# Side-chain replacements in a nanobody against a phospholipase A2 domain

A phenylalanine on a helix lies at the heart of this site, among aliphatic side chains and with a lysine as its immediate neighbor. The target is a phospholipase A2 domain-containing protein from Lactobacillales, and the binder is a nanobody. All structures and binding effects described here are inferred by computation, not observed.

Target sequence: MERALFPIGAYGNYCGKGNNGWSVAPIDELDSACREYDKCFKGFTKDNRSCNKAFLTRLAPIIQKNNVSTTKGAYALAAFKLFSNFI

Starting nanobody: EVQLVESGGGVVQPGGSLRLSCAASGSISGFLFMAWYRQAPGKQRELVALIISSGVTNSADSVKGRFTISRVNAKDTVYLQMNSLRPEDTALYYCYMLSLRSGNTYDYWGQGTLVTVSS

Numbering is sequential along each chain and follows no antibody scheme. The target's phenylalanine is F80, and the site also includes its K53, L56, T57, I63, K81, S84 and I87. Each candidate is made from the incumbent, the best design so far, and compared with it. Replaced residues always belong to the binder, and the residues they touch belong to the target.

1. The first candidate combines L32F in CDR1 with Y96W and D107S in CDR3. L32 rests on T57, Y96 on I87, and D107 forms a salt bridge with K53. Computed binding goes down sharply, and no reliable pose emerges. Serine cannot preserve the charge pair and the other two side chains grow, so any of the three could be responsible.

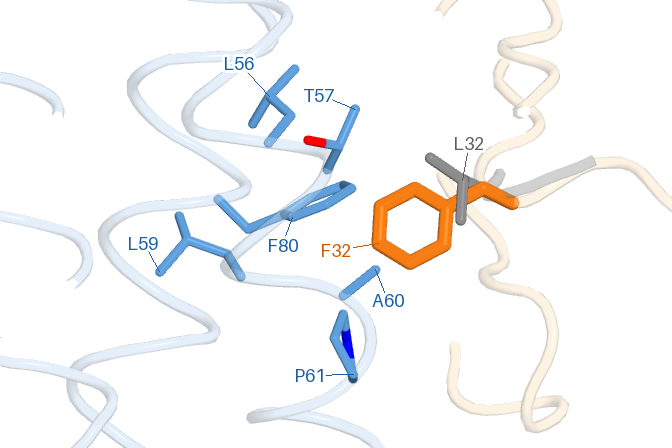
L32F placed on the incumbent's pose near target T57, A60 and P61, with the old side chain gray, the new one orange and target residues blue. Each close-up shows one of several predicted models, with close polar atoms joined by dashes; a bond that most other predictions lack is treated as absent in the text.

2. L50Y changes a CDR2 leucine that lies against F80, while D107Y changes the partner of K53. The candidate comes out far behind in the prediction, with its placement uncertain. Losing the salt bridge is a plausible cost, although the tyrosine at 50 cannot be judged separately.

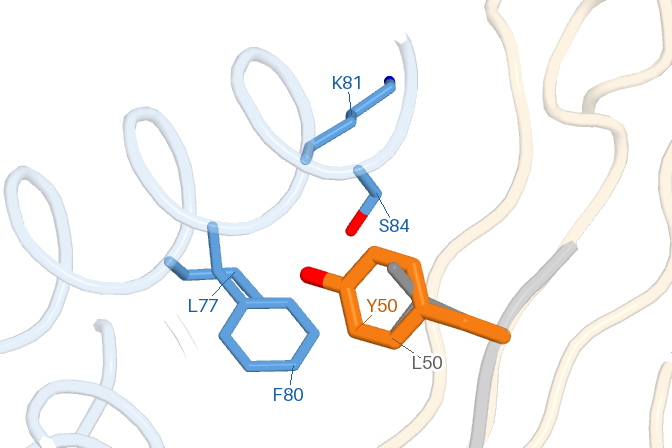
L50Y placed on the incumbent's pose near target L77, F80, K81 and S84.

3. F33Y, L50M and Y96Q come together. In CDR1, F33 touches L56 and F80, while L50 shares F80 and Y96 covers I87. The set is computed to be highly unfavorable and yields no dependable structure. Glutamine is probably a poorer partner for isoleucine than a ring is, but its effect is not isolated.

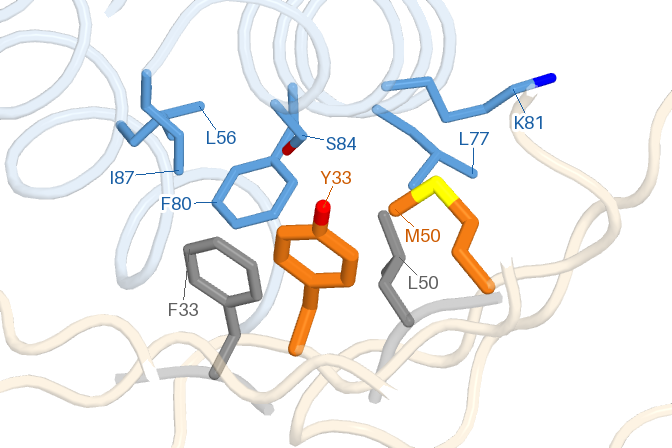
F33Y and L50M near target L56, F80 and S84.

4. I52L alters a CDR2 residue that meets I63 and F80, and L98D alters a CDR3 residue lying on K53 and L56. This candidate is expected to be a much weaker binder, and its pose is unresolved. Aspartate might suit the lysine, but a charge beside L56 could be costly. The starting design remains the incumbent.

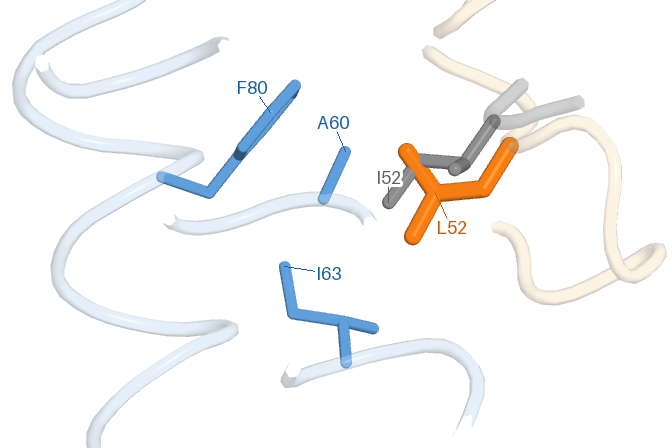
I52L near target A60, I63 and F80.

5. L50F alone puts a ring in place of the leucine against F80. Computed binding goes up. F50 keeps that contact, while the binder's V56 loses touch with I63. A broader nonpolar surface against the target's ring probably accounts for the gain. The candidate becomes the incumbent.

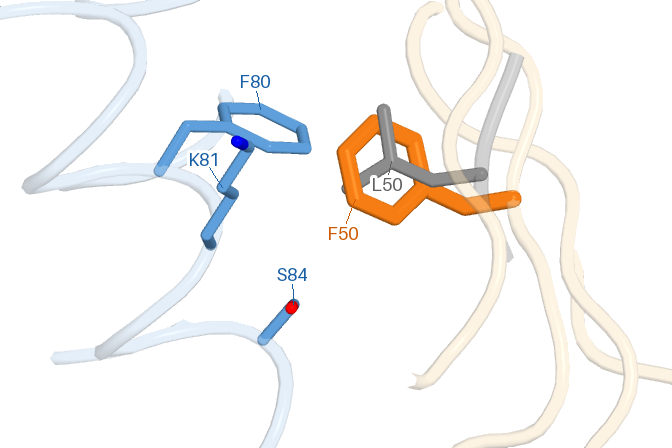
L50F near target F80, K81 and S84.

6. L32Y enlarges the CDR1 residue resting on T57. The replacement is computed to be strongly unfavorable. Y32 lies on A60 and P61 instead, the binder's F33 loses L56, and the binder's R45 approaches the target's R49, a like charge. These shifts suggest that the ring is accommodated only by disturbing the wider fit.

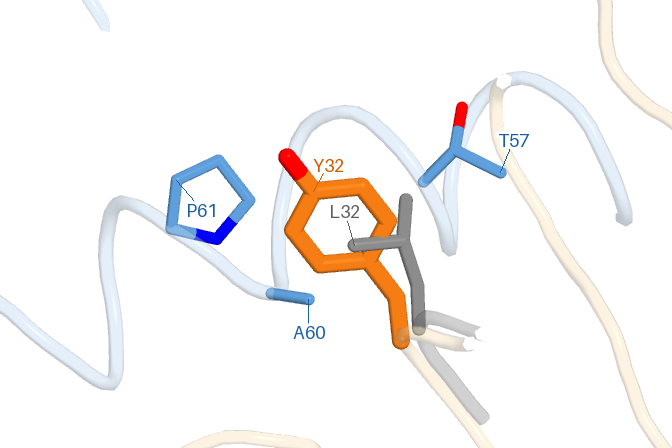
L32Y near target T57, A60 and P61.

7. L32V shortens the side chain on T57, and F50W enlarges the one on F80. The pair comes out ahead in the prediction, and both replacements are carried forward. V32 only grazes T57 and A60. W50 spans L77 and F80 and makes a hydrogen bond to S84, which a phenylalanine side chain cannot do. The tryptophan offers the more obvious explanation, though valine may contribute.

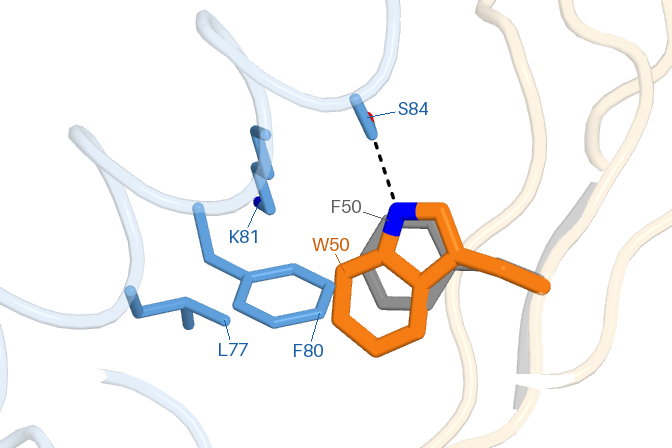
F50W near target L77, F80, K81 and S84.

8. N58T changes the CDR2 asparagine against K81. It is paired with L98Q, at a leucine that now touches K53, L56 and T57. Computed binding falls steeply, leaving no trustworthy pose. Glutamine may cover L56 poorly, and threonine may fit the lysine less well.

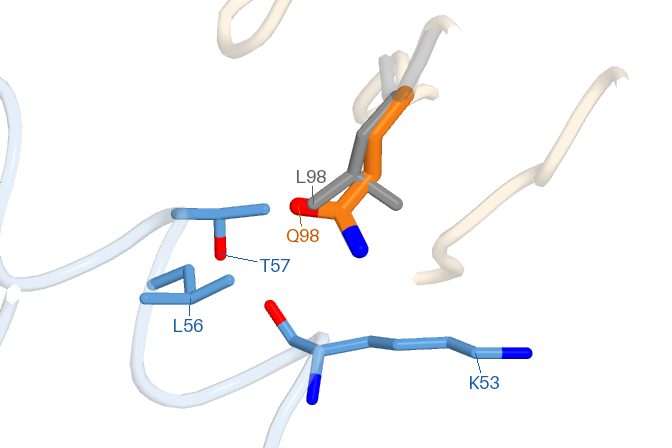
L98Q placed on the incumbent's pose near target K53, L56 and T57.

9. This candidate carries W50F, Y96L and L100T. W50 touches L77, F80 and S84, Y96 touches I87, and L100 in CDR3 touches T57. A weaker binder is expected. F50 lies on F80 and K81, without the hydrogen bond to S84. L96 and T100 keep their partners and the binder's T105 gains T57, but framework W109 loses I87. Smaller side chains may leave both F80 and I87 less well enclosed.

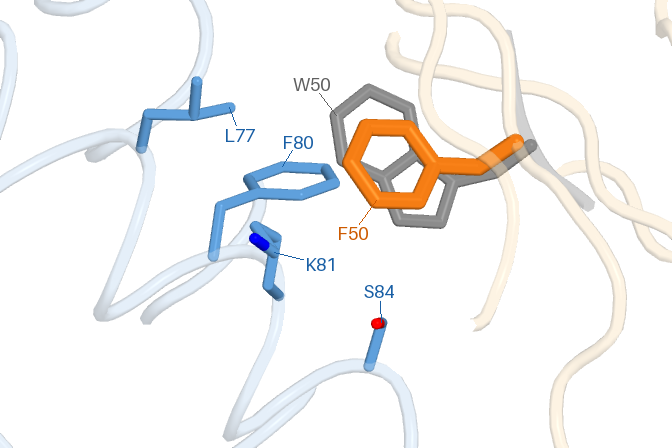
W50F near target L77, F80, K81 and S84.

10. Y96W and L100W introduce tryptophans at the CDR3 contacts with I87 and T57. The prediction puts the candidate far behind and cannot place it with confidence. Crowding by either large ring is a possible cause.

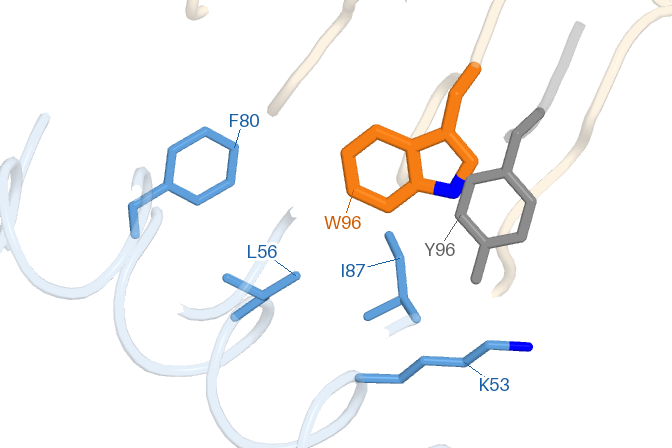
Y96W near target L56, F80 and I87.

11. N58D alone places a negative charge on the residue touching K81. Computed binding drops substantially. D58 does form a salt bridge with the lysine, but the binder's W50 loses its hydrogen bond to S84. In this setting the new charge pair may be incompatible with the best position of the tryptophan. The incumbent keeps N58.

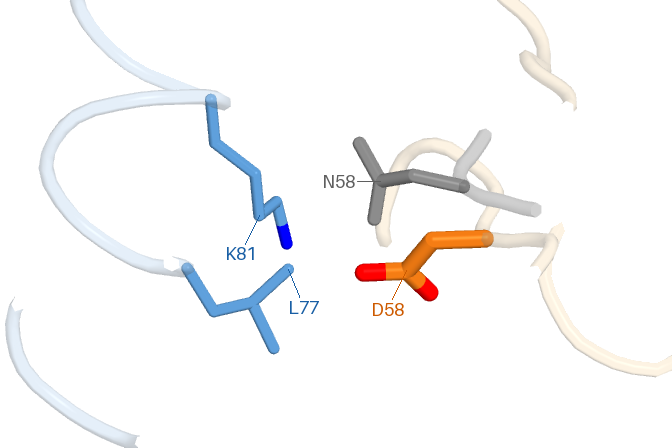
N58D near target L77 and K81.

12. F33T, Y96F and L98P alter the contacts with F80 and S84, with I87, and with K53, L56 and T57, respectively. The combination is computed to be very unfavorable, with no credible pose. Threonine removes much of the nonpolar surface at 33, and proline may distort the backbone at 98.

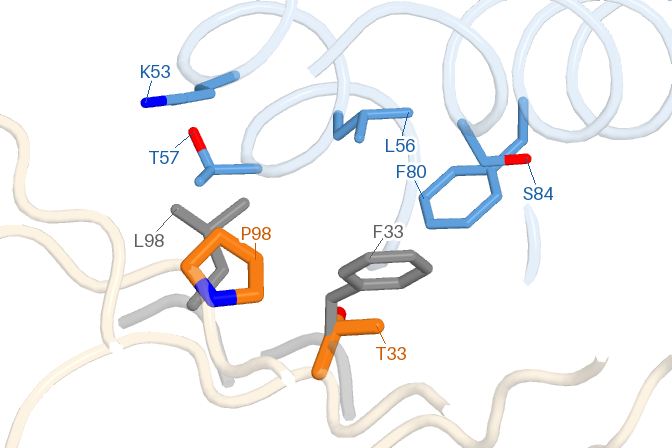
F33T and L98P placed on the incumbent's pose near target K53, L56, F80 and S84.

13. F33Y is combined with S54V and Y96W. F33 lies on F80 and S84, S54 in CDR2 on Q64, and Y96 on I87. The candidate is expected to bind far more weakly, and its position is uncertain. Y96W recurs from candidates 1 and 10, which makes it a suspect, though it always has company.

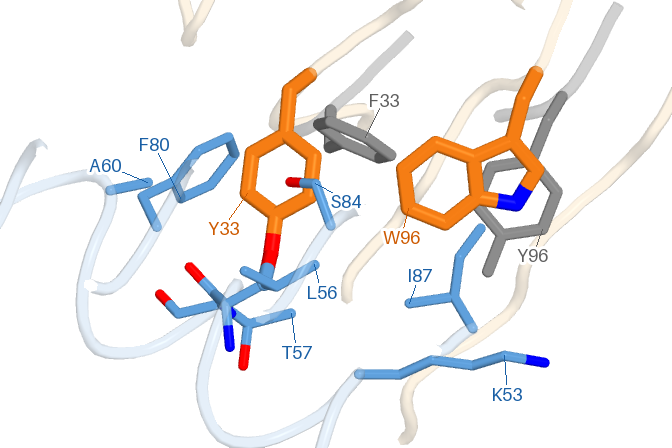
F33Y and Y96W near target L56, F80, S84 and I87.

14. Y96H puts a smaller, more polar ring at the I87 contact, and L98F puts a ring where leucine meets K53, L56 and T57. Computed binding goes down markedly. No dependable structure is available to show whether polarity at 96 or bulk at 98 matters more.

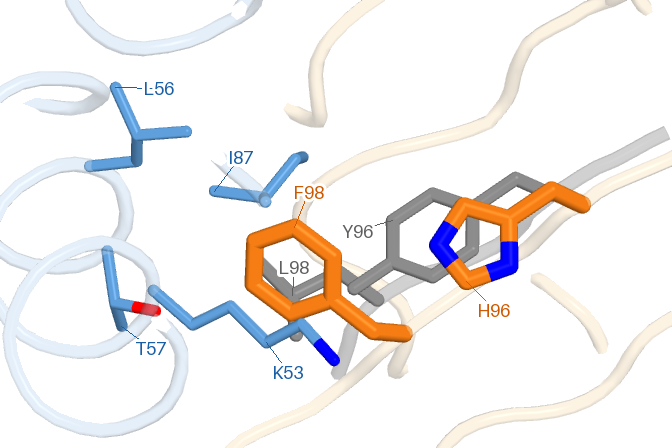
L98F and Y96H near target K53, L56, T57 and I87.

15. In CDR3, T105I changes a residue that only brushes A54 and T57, and D107N changes the one paired with K53. The candidate trails by a wide margin in the prediction and has no settled pose. Asparagine keeps roughly the shape of aspartate without its charge, so the lost salt bridge is a likely contributor.

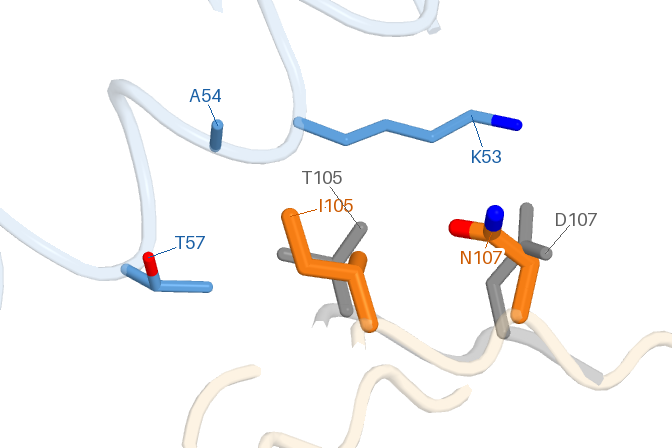
T105I and D107N placed on the incumbent's pose near target K53, A54 and T57.

16. V56T adds a hydroxyl to the CDR2 contact with I63, and D107E lengthens the acid facing K53. Together they are computed to be strongly unfavorable, and the pose is unreliable. The charge is retained, so either its exact reach matters or threonine suits the isoleucine poorly.

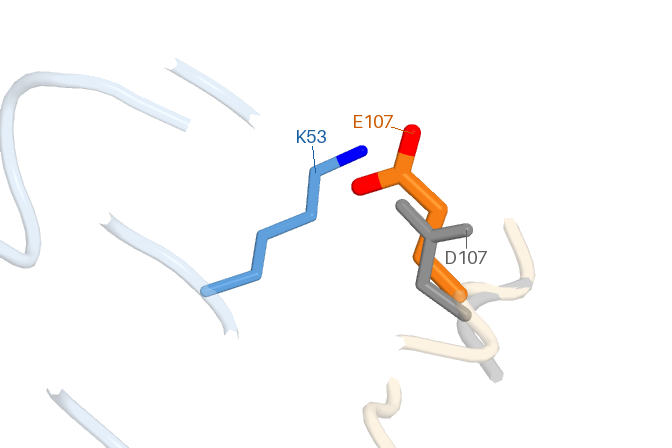
D107E placed on the incumbent's pose near target K53.

17. Y96Q accompanies D107E, changing the contacts with I87 and K53. Again a much weaker binder is expected, with no clear placement. Each replacement has already appeared in a candidate that fell far behind, so their effects remain entangled.

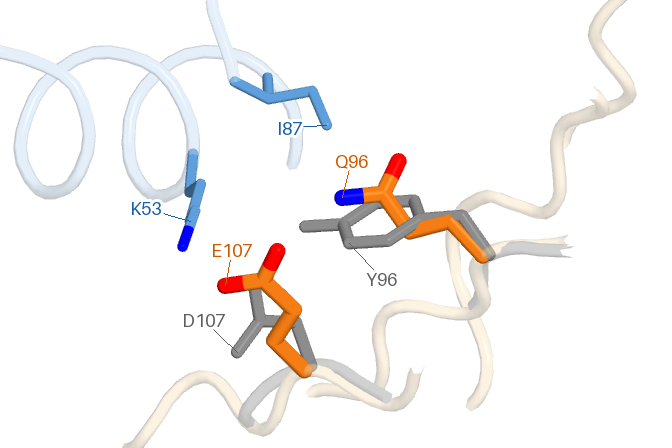
D107E and Y96Q placed on the incumbent's pose near target K53 and I87.

18. I52A trims the side chain touching A60, I63 and F80. It comes with S54N at the Q64 contact and Y96L at the I87 contact. Computed binding declines heavily, and the pose cannot be trusted. Candidate 9 retains a pose with L96, which points toward the CDR2 replacements, perhaps a gap left by alanine. Candidate 7 is still the incumbent.

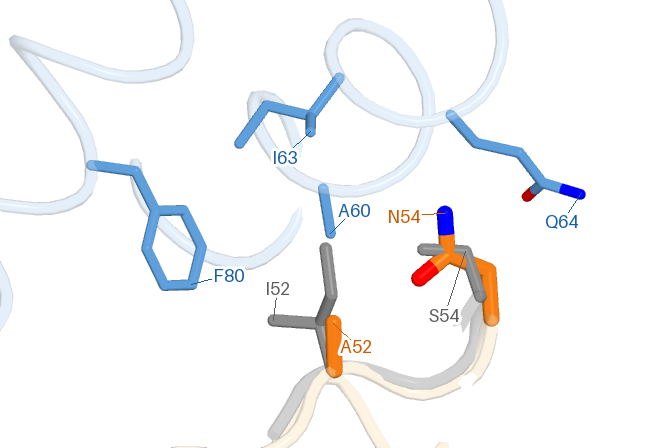
I52A and S54N placed on the incumbent's pose near target A60, I63, Q64 and F80.

19. F33Y, W50L and N58D are made together. F33 touches F80 and S84, W50 touches L77, F80 and S84, and N58 lies on K81. The candidate comes out ahead in the prediction, and all three replacements are kept. Y33 covers L56, F80 and S84, L50 touches F80, and D58 forms a salt bridge with K81. Elsewhere, the binder's Y37 packs against S84, its L47 backbone hydrogen-bonds to N85 and its V56 reaches L77, while its L98 loses T57. Since N58D alone is unfavorable beside W50, the smaller leucine may let the charge pair and the tyrosine settle together. No single replacement can be credited.

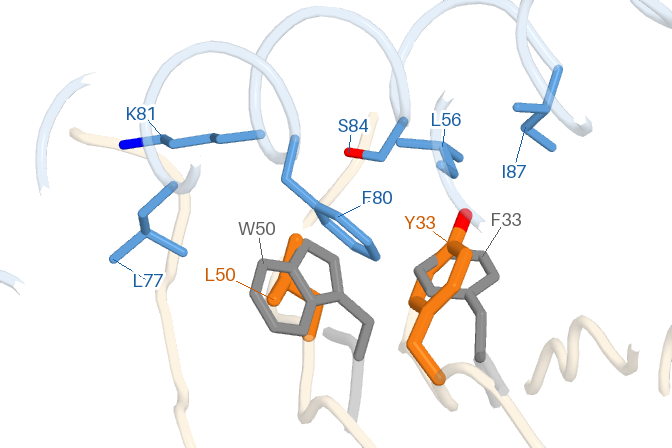
F33Y and W50L near target L56, L77, F80, K81 and S84.

Candidate 19 is the best design overall, with a confidently modelled interface and far stronger predicted binding than the start. Position 50 has returned to leucine, so the net replacements are L32V, F33Y and N58D.

Final nanobody: EVQLVESGGGVVQPGGSLRLSCAASGSISGFVYMAWYRQAPGKQRELVALIISSGVTDSADSVKGRFTISRVNAKDTVYLQMNSLRPEDTALYYCYMLSLRSGNTYDYWGQGTLVTVSS

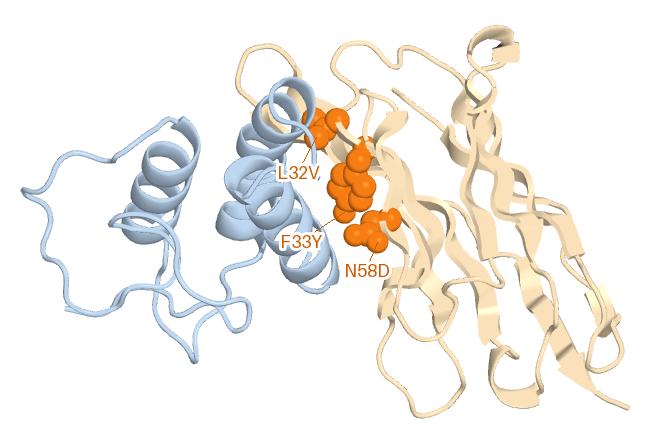
The final complex, with the target pale blue, the binder pale orange and side chains that differ from the start shown as orange spheres.

The predictions favor a binder that surrounds the target's F80 with nonpolar surface: an aromatic ring at 33, isoleucine at 52 and a hydrophobic residue at 50. The preferred size at 50 depends on its neighbors. Larger rings do well alongside F33 and N58, whereas the best design pairs leucine with Y33 and D58. Around this core, the binder's L98 covers the target's L56, and its Y37, Y96 and W109 enclose the target's I87. Position 32, by the target's T57, appears to suit a modest aliphatic residue.

The target's lysines take acidic partners in the best design, with the binder's D107 at K53 and its D58 and D61 at K81. The predictions argue against a bulky ring at 32 and against introducing D58 alone beside W50. They also favor leaving the binder's I52, Y96, L98 and D107 intact. Every candidate that alters one of these falls behind, although none of those replacements is tested alone.